# Nanobody mutations against a Sphingomonas DUF4102 protein

Acidic and basic side chains lie close together on this mostly helical site, interspersed with alanines and a leucine. A binder faces the problem of pairing with the charges while covering the nonpolar patches between them. The target was a DUF4102 domain-containing protein from Sphingomonas, possibly a single domain of it, and the binder was a 114-residue nanobody.

Target sequence: MALTALAIRNAKPRAKPHKLADAHSLYLLITPSGAKYWRLGYRFLDKQKTLALGVWPDVGLAEARDKRDAARKLIADSVDPLIETRRRKLCAQIDATIFQGCRRGMVS

Starting nanobody: QVQLVESGGGLVQVGGSLRLSCVVSGSISHIPYVGWYRQAPGKRREMVADIRSDGSANYAGSVKGRFTISRDNAKKTSYLQMNNVKPEDTGVYYCRLSYLLSYWGQGTQVTVSS

Computed backbone of the complex, before any changes:
């Protein structure tokens, strides 16, 4: 059964972490502190892996589903979305440094 | 690396119209998820509208029927058409793009005056 925005908003923390499932292995992890993290479970080269897709409500349901679908396309093309995400994080960090008009010994 | 540049902000009279643009550049061949957010002074940033890769759009209740989000993949640009603007629409409008990661633009100011 697919999640709704209302179900996510009303979800309460428990003593232990628990999950609310959406479709295609997307789920929301709810911690005891009440934080809500988007995760995608997937298999790659016979290993079970987990991709972090962001934090609710910063990342909403529609955005999380789109991130899942983008990751699933990479998996179908035999590209590990975790590796691609790490690569893009590095590129974004370099852009932020250049955008701030300062180099601090980090040159790409 | 991905860059977002918003434009089209400015002063607009109550009941008027304004079109915002978000141009996407860098290592993305297409426009995936795009969201428009706004932040008024002293308030939290809120989602105004978004559009998924499949073209489905969602709107906040406060702007439904007045604002329209769209996308031009050839120009790697998203648009937010703001019609019948109200004083509460005043704020800084941000473009958010999401492909594996989420990216923010620097924002464009919209001021609605009577």
């Amino acid at each position: 059964m697919a999640l709704t925005a209302l179900a996510i908003r009303n979800a309460k923390p428990r003593a232990k972490p628990h999950k609310l499932a959406d479709a295609h292995s997307l789920y929301l992890l709810i911690t005891p502190s009440g934080a809500k993290y988007w995760r995608l479970g997937y298999r790659f080269l016979d290993k079970q892996k987990t991709l972090a897709l962001g934090v609710w409500p910063d990342v909403g349901l529609a955005e999380a589903r789109d991130k899942r679908d983008a990751a699933r396309k990479l998996i179908a093309d035999s590209v590990d979305p975790l590796i691609e995400t790490r690569r893009r994080k590095l590129c974004a960090q370099i852009d932020a440094t250049i955008f701030q008009g300062c180099r601090r010994g980090m040159v790409s | 690396q991905v860059q977002l540049v918003e434009s089209g902000g400015g002063l607009v009279q109550v009941g008027g119209s304004l079109r915002l643009s978000c141009v996407v550049s860098g290592s993305i061949s297409h426009i995936p998820y795009v969201g428009w957010y706004r932040q008024a002074p002293g308030k939290r940033r809120e989602m105004v509208a978004d559009i998924r890769s499949d073209g489905s759009a969602n709107y906040a209740g406060s702007v439904k029927g007045r604002f329209t989000i769209s996308r031009d993949n050839a120009k790697k640009t998203s648009y937010l058409q703001m019609n019948n603007v109200k004083p509460e629409d005043t704020g800084v409008y941000y473009c958010r793009l999401s492909y594996l990661l989420s990216y923010w633009g620097q924002g464009t100011q919209v001021t609605v005056s009577s």

Every structure and binding change described here was computed by a model, not measured. Numbering runs sequentially along each chain, without an antibody scheme, and all mutations were in the binder.

## Variant 1

Leu100 to Gly, Leu101 to Tyr and Tyr103 to Glu altered CDR3. Leu100 had rested against the target's Ala71, Leu74 and Glu84, with a backbone hydrogen bond to Lys67. Leu101 had lain against target Thr85, Arg88 and Lys89, while Tyr103 had grazed Arg88.

In this model, the mutations appeared to leave the binder far worse at binding than the starting design. No reliable pose emerged. Lost nonpolar contact from the leucines was a plausible cause, though no mutation was isolated.

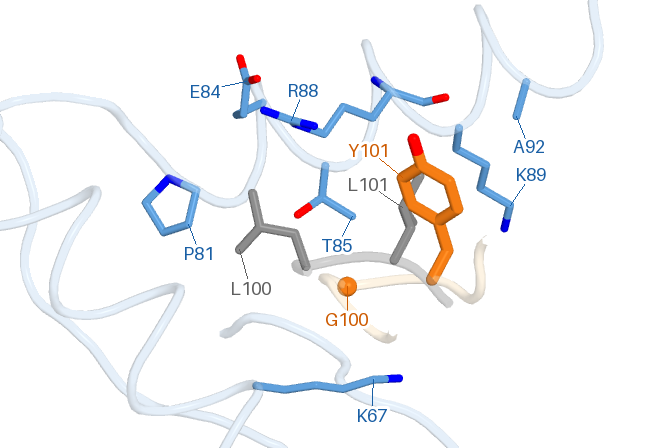
Leu100 to Gly and Leu101 to Tyr near target Lys67, Glu84 and Arg88, with old side chains gray, new ones orange and target residues blue. Throughout, dashed lines are the polar contacts of just the one model drawn; some don't hold up in repeat predictions, and the text doesn't count them.

## Variant 2

Ile28 to Trp and Tyr33 to Asn in CDR1 accompanied Leu100 to Gly. Ile28 had brushed target Arg88. Tyr33 had covered target Ala62, Glu63 and Asp66, with a backbone hydrogen bond to Asp66, and Leu100 had filled the patch around target Leu74.

Introducing these mutations sharply lowered the predicted affinity. The model could not place the binder with confidence, perhaps because two substantial contact residues had shrunk at once.

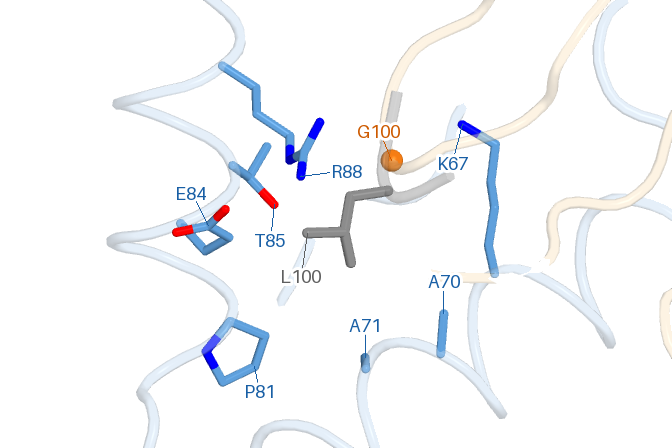
Leu100 to Gly near target Lys67, Ala71 and Glu84, with the variant laid onto the earlier design's pose.

## Variant 3

Tyr33 to Ile alone replaced the ring lying across target Ala62, Glu63 and Asp66.

The binder's modelled hold on the target was much weaker, and its placement was uncertain. Hydrophobicity alone evidently did not suffice: a short, branched side chain probably could not cover the helix as tyrosine had.

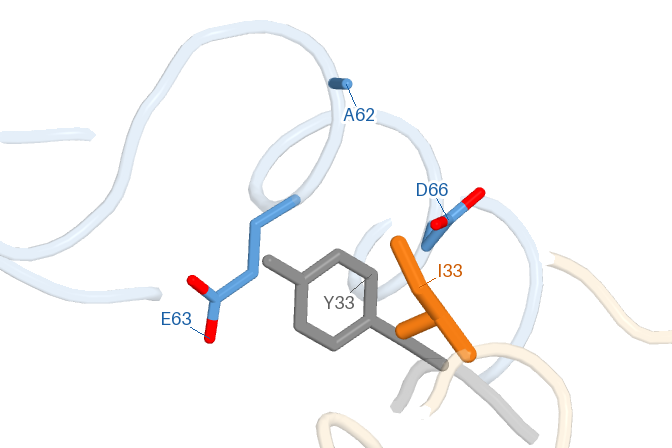
Tyr33 to Ile beside target Ala62, Glu63 and Asp66.

## Variant 4

Tyr33 to Phe, Tyr99 to Gly and Tyr103 to Ser changed three tyrosines. Tyr33 had covered the target's Ala62 region, Tyr99 had leaned on target Ala70 and Arg88, and Tyr103 had skimmed Arg88.

This variant was predicted to engage the target far less strongly than the starting design, with no dependable pose. Losing the Tyr99 ring may have mattered, and the accompanying mutations left the role of the Tyr33 hydroxyl unresolved.

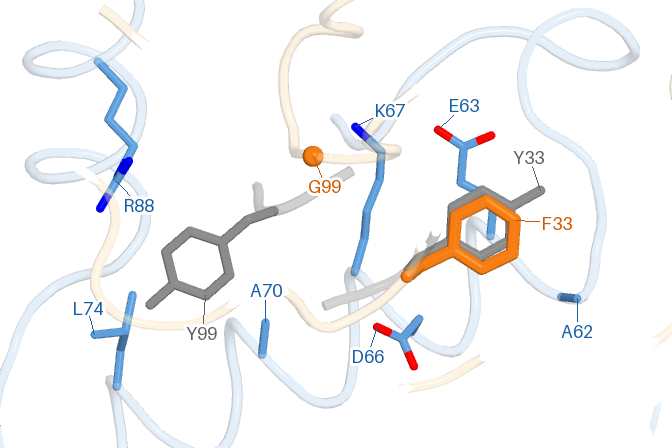
Tyr33 to Phe and Tyr99 to Gly near target Asp66, Ala70 and Arg88, with the variant laid onto the earlier design's pose.

## Variant 5

Arg52 to Ser shortened a CDR2 residue. The arginine had touched target Ala62 and Arg65 and formed salt bridges with Asp66 and Asp69, but had also approached the like charge of Arg68.

The predicted call was enhanced binding, making this the best design so far. Ser52 only brushed target Ala62 and Asp66. Elsewhere, Leu100 gained contact with target Arg88 but lost its hydrogen bond to Lys67, while Ser102 lost its bond to target Glu63 and Arg96 lost some contact there. In this background, relief of repulsion may have outweighed the lost salt bridges.

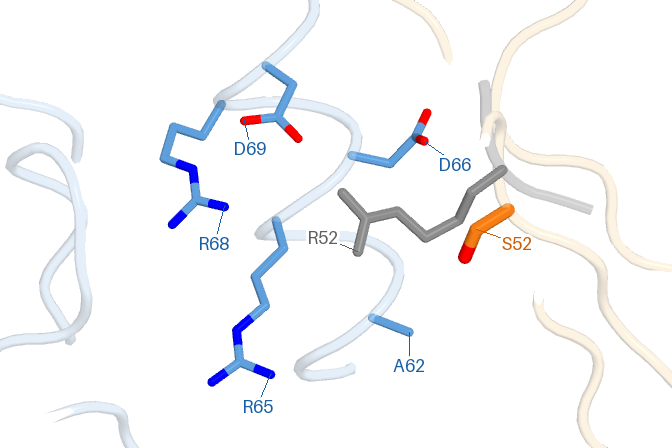
Arg52 to Ser among target Ala62, Arg65, Asp66, Arg68 and Asp69.

## Variant 6

Ser98 to Leu, Leu101 to Glu and Tyr103 to Phe were made on the Ser52 design. Ser98 had hydrogen-bonded to target Glu63, Leu101 had rested on target Arg88 and Lys89, and Tyr103 had grazed Arg88.

With these swaps, the nanobody ended up a weaker predicted binder than the best design so far. In a different pose, Leu98 met target Ala70 and Phe103 met Arg88. Glu101 formed a salt bridge with target Arg88 but came near Glu63, where repulsion may have offset the gain.

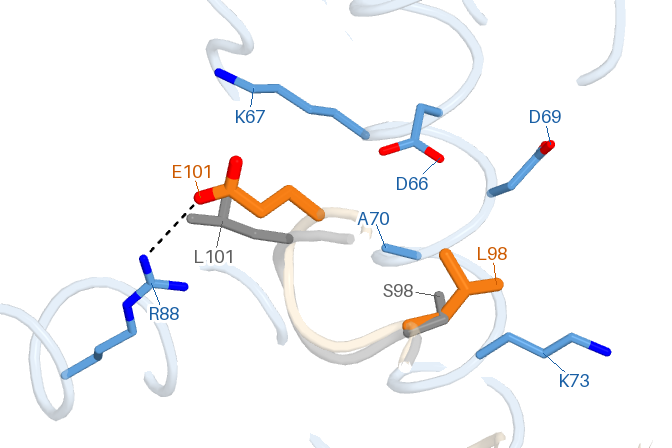
Leu101 to Glu and Ser98 to Leu near target Lys67, Ala70 and Arg88, with the old binder laid onto the new pose.

## Variant 7

Ser27 to Arg, Arg96 to Trp and Tyr103 to His came next. Ser27 had made a backbone hydrogen bond to target Arg88, which Tyr103 had lightly touched, and Arg96 had formed a salt bridge with target Glu63.

The mutations appeared to leave the modelled binder far worse at binding, without a trustworthy pose. Removing the salt bridge and adding positive charge near target arginines were both possible causes.

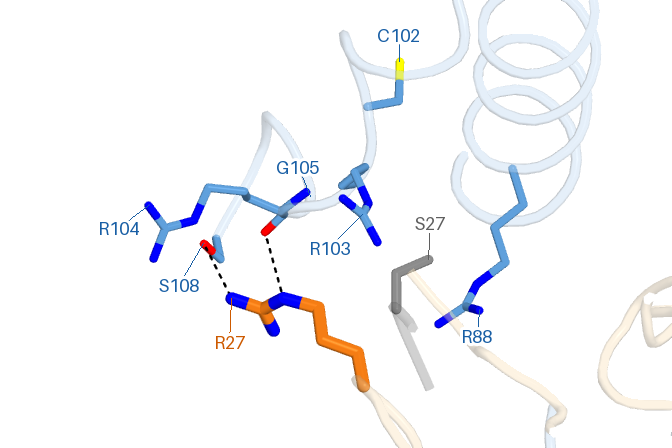
Ser27 to Arg near target Arg88, Arg103 and Arg104.

## Variant 8

Ser52 to Gly, Tyr99 to His and Tyr103 to Leu were combined. Ser52 and Tyr103 had made only glancing contacts, whereas Tyr99 had spanned target Ala70 and Arg88.

Introducing them greatly lowered the computed affinity. The pose shifted, leaving Gly52 just touching target Ala62 and Leu103 just touching Val107. His99 kept target Ala70 but lost Arg88, as did the Ser27 backbone. A looser grip around that arginine may have contributed.

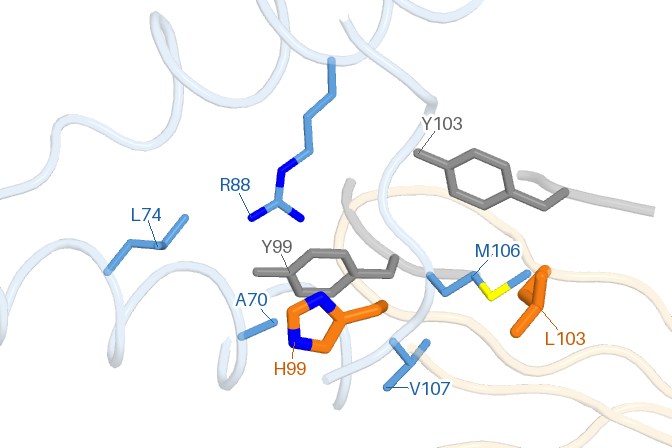
Tyr99 to His and Tyr103 to Leu near target Ala70, Arg88 and Val107.

## Variant 9

Pro32 to Gly and Val34 to Met in CDR1 accompanied Ser98 to Gly. Pro32 had grazed target Asp66, Val34 had made no consistent contact, and Ser98 had hydrogen-bonded to target Glu63.

The binder's predicted hold was stronger, and this became the best design so far, retaining Ser52. Gly32 brushed target Asp66, Gly98 brushed Glu63 and Lys67, and Met34 stayed off the target. His30 gained a hydrogen bond to target Lys73 and Arg96 one to the backbone of target Asp58, while Leu100 lost contact with Arg88. The glycines may have let the loops settle differently, but no single mutation could be credited.

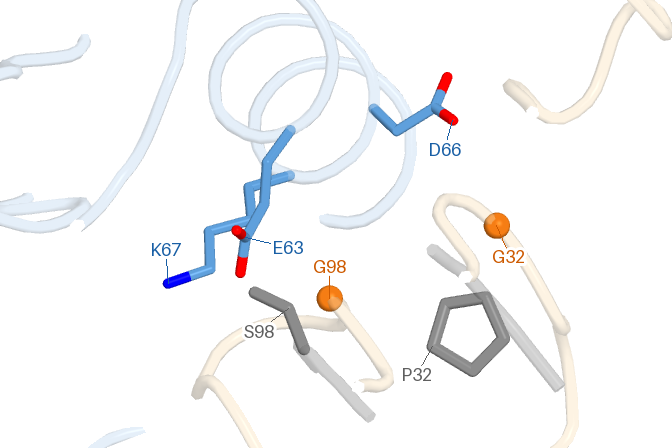
Ser98 to Gly and Pro32 to Gly near target Glu63, Asp66 and Lys67.

## Variant 10

Ser52 to Thr, Gly98 to Gln and Leu101 to Thr were made on that design. Ser52 had skimmed target Ala62 and Asp66, Gly98 had skimmed Glu63 and Lys67, and Leu101 had lain against Arg88 and Lys89.

The variant was computed to engage the target far less strongly than the best design so far, and no pose was convincing. Glutamine may have crowded position 98, or threonine may have covered too little at 101.

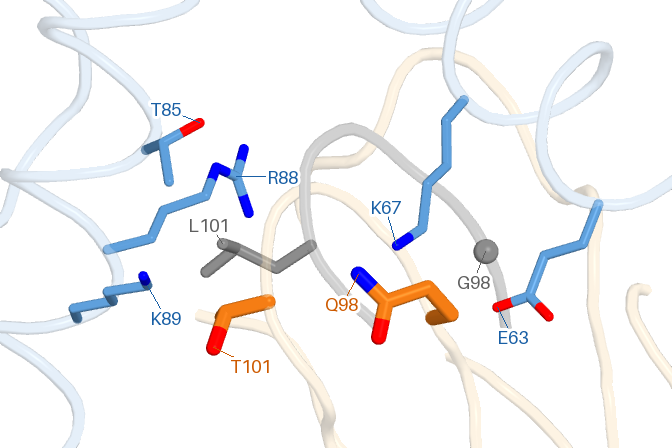
Leu101 to Thr and Gly98 to Gln near target Glu63, Lys67, Arg88 and Lys89.

## Variant 11

Arg96 to His alone replaced a residue that had formed salt bridges with target Asp58 and Glu63 and a hydrogen bond to the Asp58 backbone.

The predicted call was greatly reduced binding. In a shifted pose, His96 touched and hydrogen-bonded to target Glu63 but no longer reached Asp58. Shorter and mostly neutral, histidine probably could not link the two acids.

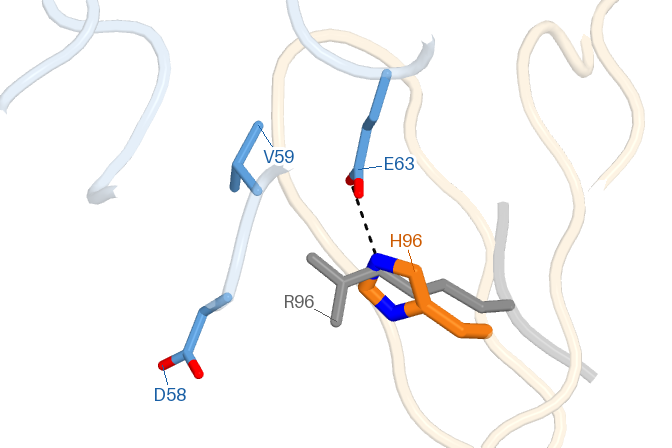
Arg96 to His near target Asp58, Val59 and Glu63.

## Variant 12

Gly26 to Pro, Tyr33 to Gly and Leu101 to Phe were combined. Gly26 had made no lasting contact, Tyr33 had covered target Ala62, Glu63 and Asp66, and Leu101 had met target Arg88 and Lys89.

With these swaps, the nanobody ended up a much weaker predicted binder, with no settled placement. Losing Tyr33 was a likely contributor, given variant 3, so phenylalanine at 101 could not be judged.

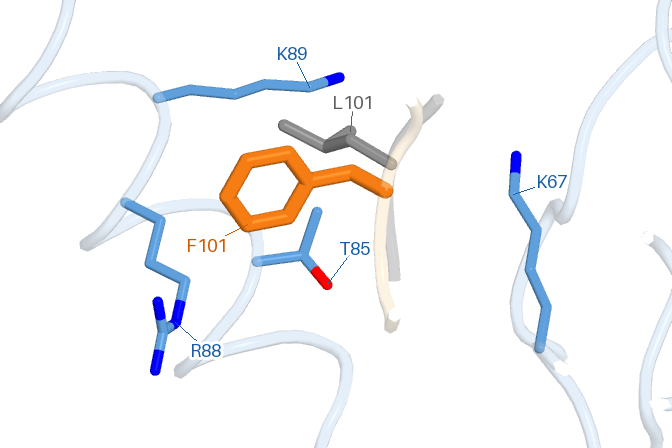
Leu101 to Phe near target Lys67, Thr85, Arg88 and Lys89.

## Variant 13

Tyr33 to Phe, Tyr99 to His and Ser102 to Ala each removed a hydroxyl. The tyrosines had covered the target around Ala62 and Ala70, respectively, and Ser102 had hydrogen-bonded to target Glu63 and Lys67.

In the model, these mutations appeared to leave the binder far worse at binding. Its position was unresolved. Alanine could not supply serine's side-chain hydrogen bonds, but either ring change might also have been responsible.

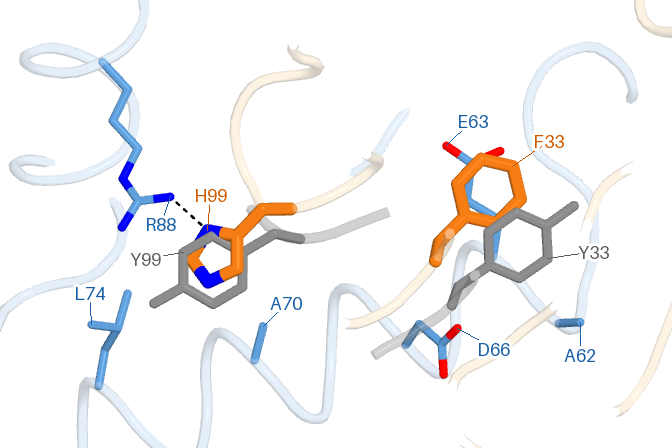
Tyr33 to Phe and Tyr99 to His near target Glu63, Asp66, Ala70 and Arg88.

## Variant 14

Gly32 to Arg, Tyr33 to His and Arg96 to Asn came together. Gly32 had grazed target Asp66, Tyr33 had lain across Ala62, Glu63 and Asp66, and Arg96 had linked Asp58 and Glu63.

Introducing them steeply lowered the predicted affinity and left no credible pose. Positions 33 and 96 had each proved sensitive alone, so both probably contributed.

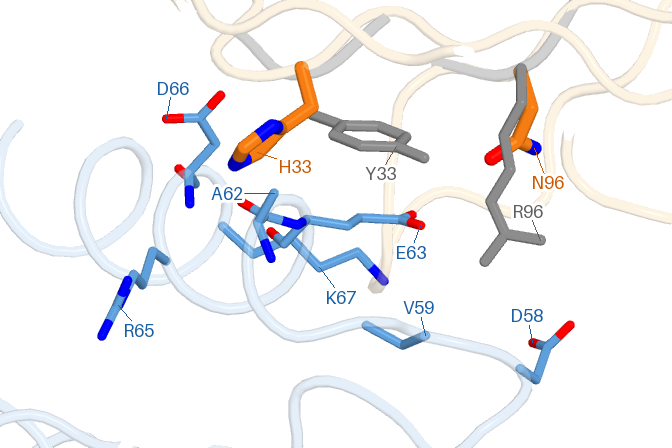
Tyr33 to His and Arg96 to Asn near target Asp58, Glu63 and Asp66, with the variant laid onto the earlier design's pose.

## Variant 15

Ser27 to Asp and His30 to Ser accompanied Ser52 to Arg, which restored the original residue. Ser27 had touched target Arg103 and bonded through its backbone to Arg88. His30 had contacted target Ala70 and hydrogen-bonded to Lys73, and Ser52 had brushed Ala62 and Asp66.

The binder's modelled hold was stronger, giving a new best design so far that retained Gly32, Met34 and Gly98. Asp27 formed a salt bridge with target Arg87, kept the Arg88 bond and touched Arg104, while Ser30 made no regular contact. Arg52 regained salt bridges with target Asp66 and Asp69, despite nearby Arg65 and Arg68.

Better charge pairing was a plausible explanation. Given variant 5, however, Arg52 either helped only in this background or was carried by the other mutations.

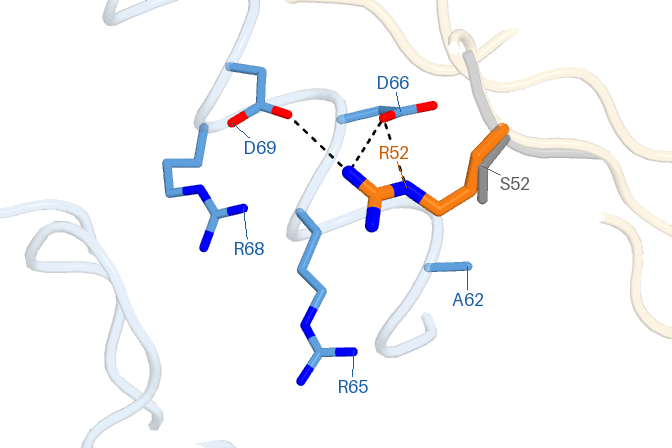
Ser52 to Arg among target Ala62, Arg65, Asp66, Arg68 and Asp69.

## Variant 16

Gly32 to Asn alone was made on that design, at a position that had only skimmed target Asp66.

The variant was predicted to engage the target far less strongly than the best design so far, with no reliable pose. So slight a contact did not explain the loss. Since proline and glycine had both been accommodated, asparagine may have disturbed the loop's shape beside Tyr33.

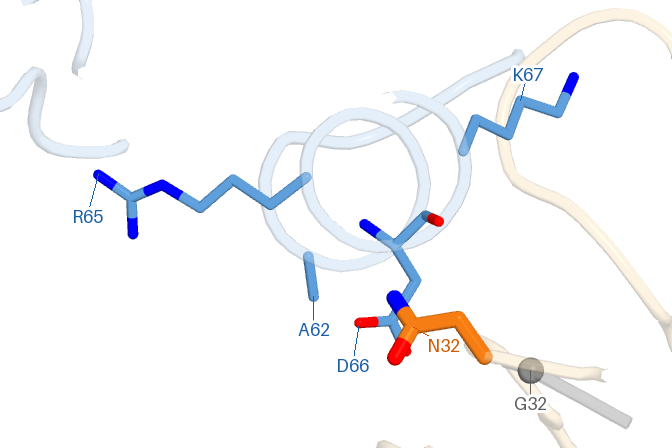
Gly32 to Asn near target Ala62, Arg65, Asp66 and Lys67, with the variant laid onto the earlier design's pose.

## Variant 17

Asp27 to Ser, Arg52 to Ser and Leu101 to Ser placed serine at three contacts. Asp27 had paired with target Arg87, Arg52 with Asp66 and Asp69, and Leu101 had rested on Arg88 and Lys89.

The predicted call was greatly reduced binding, and the model found no firm placement. Ser27 and Ser52 had coexisted in earlier best designs, which cast suspicion on losing Leu101, although those designs had also carried His30.

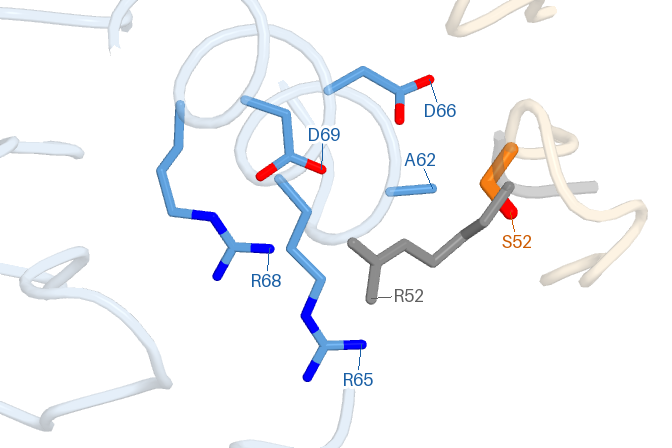
Arg52 to Ser among target Ala62, Arg65, Asp66, Arg68 and Asp69.

## The best design and what the target wants

Variant 15 was the best overall, with a confidently modelled interface and far better predicted binding than the start. Its net mutations were Ser27 to Asp, His30 to Ser, Pro32 to Gly, Val34 to Met and Ser98 to Gly.

Final nanobody: QVQLVESGGGLVQVGGSLRLSCVVSGDISSIGYMGWYRQAPGKRREMVADIRSDGSANYAGSVKGRFTISRDNAKKTSYLQMNNVKPEDTGVYYCRLGYLLSYWGQGTQVTVSS

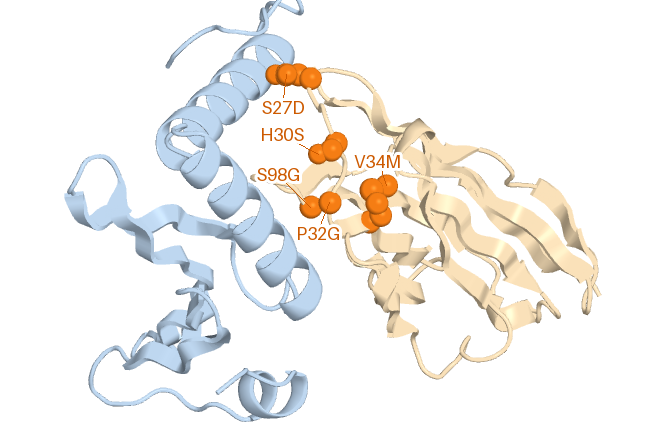
The whole final complex, with the target pale blue, the binder pale orange and side chains that differ from the start as orange spheres.

The predictions most clearly favored two binder residues tested by single mutations: Tyr33 across target Ala62, Glu63 and Asp66, and the long, positive Arg96 between target Asp58 and Glu63. With evidence only from combined mutations, they also favored nonpolar bulk in CDR3: Tyr99 against target Ala70 and Arg88, Leu100 on the Ala70, Ala71 and Leu74 patch, and Leu101 along Arg88 and Lys89.

Small polar residues completed the modelled interface, with binder Ser53 bonding to target Asp66, Ser102 to Glu63 and Lys67, and the acidic Asp27 pairing with Arg87. Position 52 faced both acids and bases, and either arginine or serine appeared in improved designs.

The predictions favored keeping positions 32 and 98 compact, with glycine at both in the best design. They argued against asparagine at 32, replacing Tyr33 or Arg96, stripping the CDR3 contact side chains, and adding a charge without checking for like charges beside its intended partner.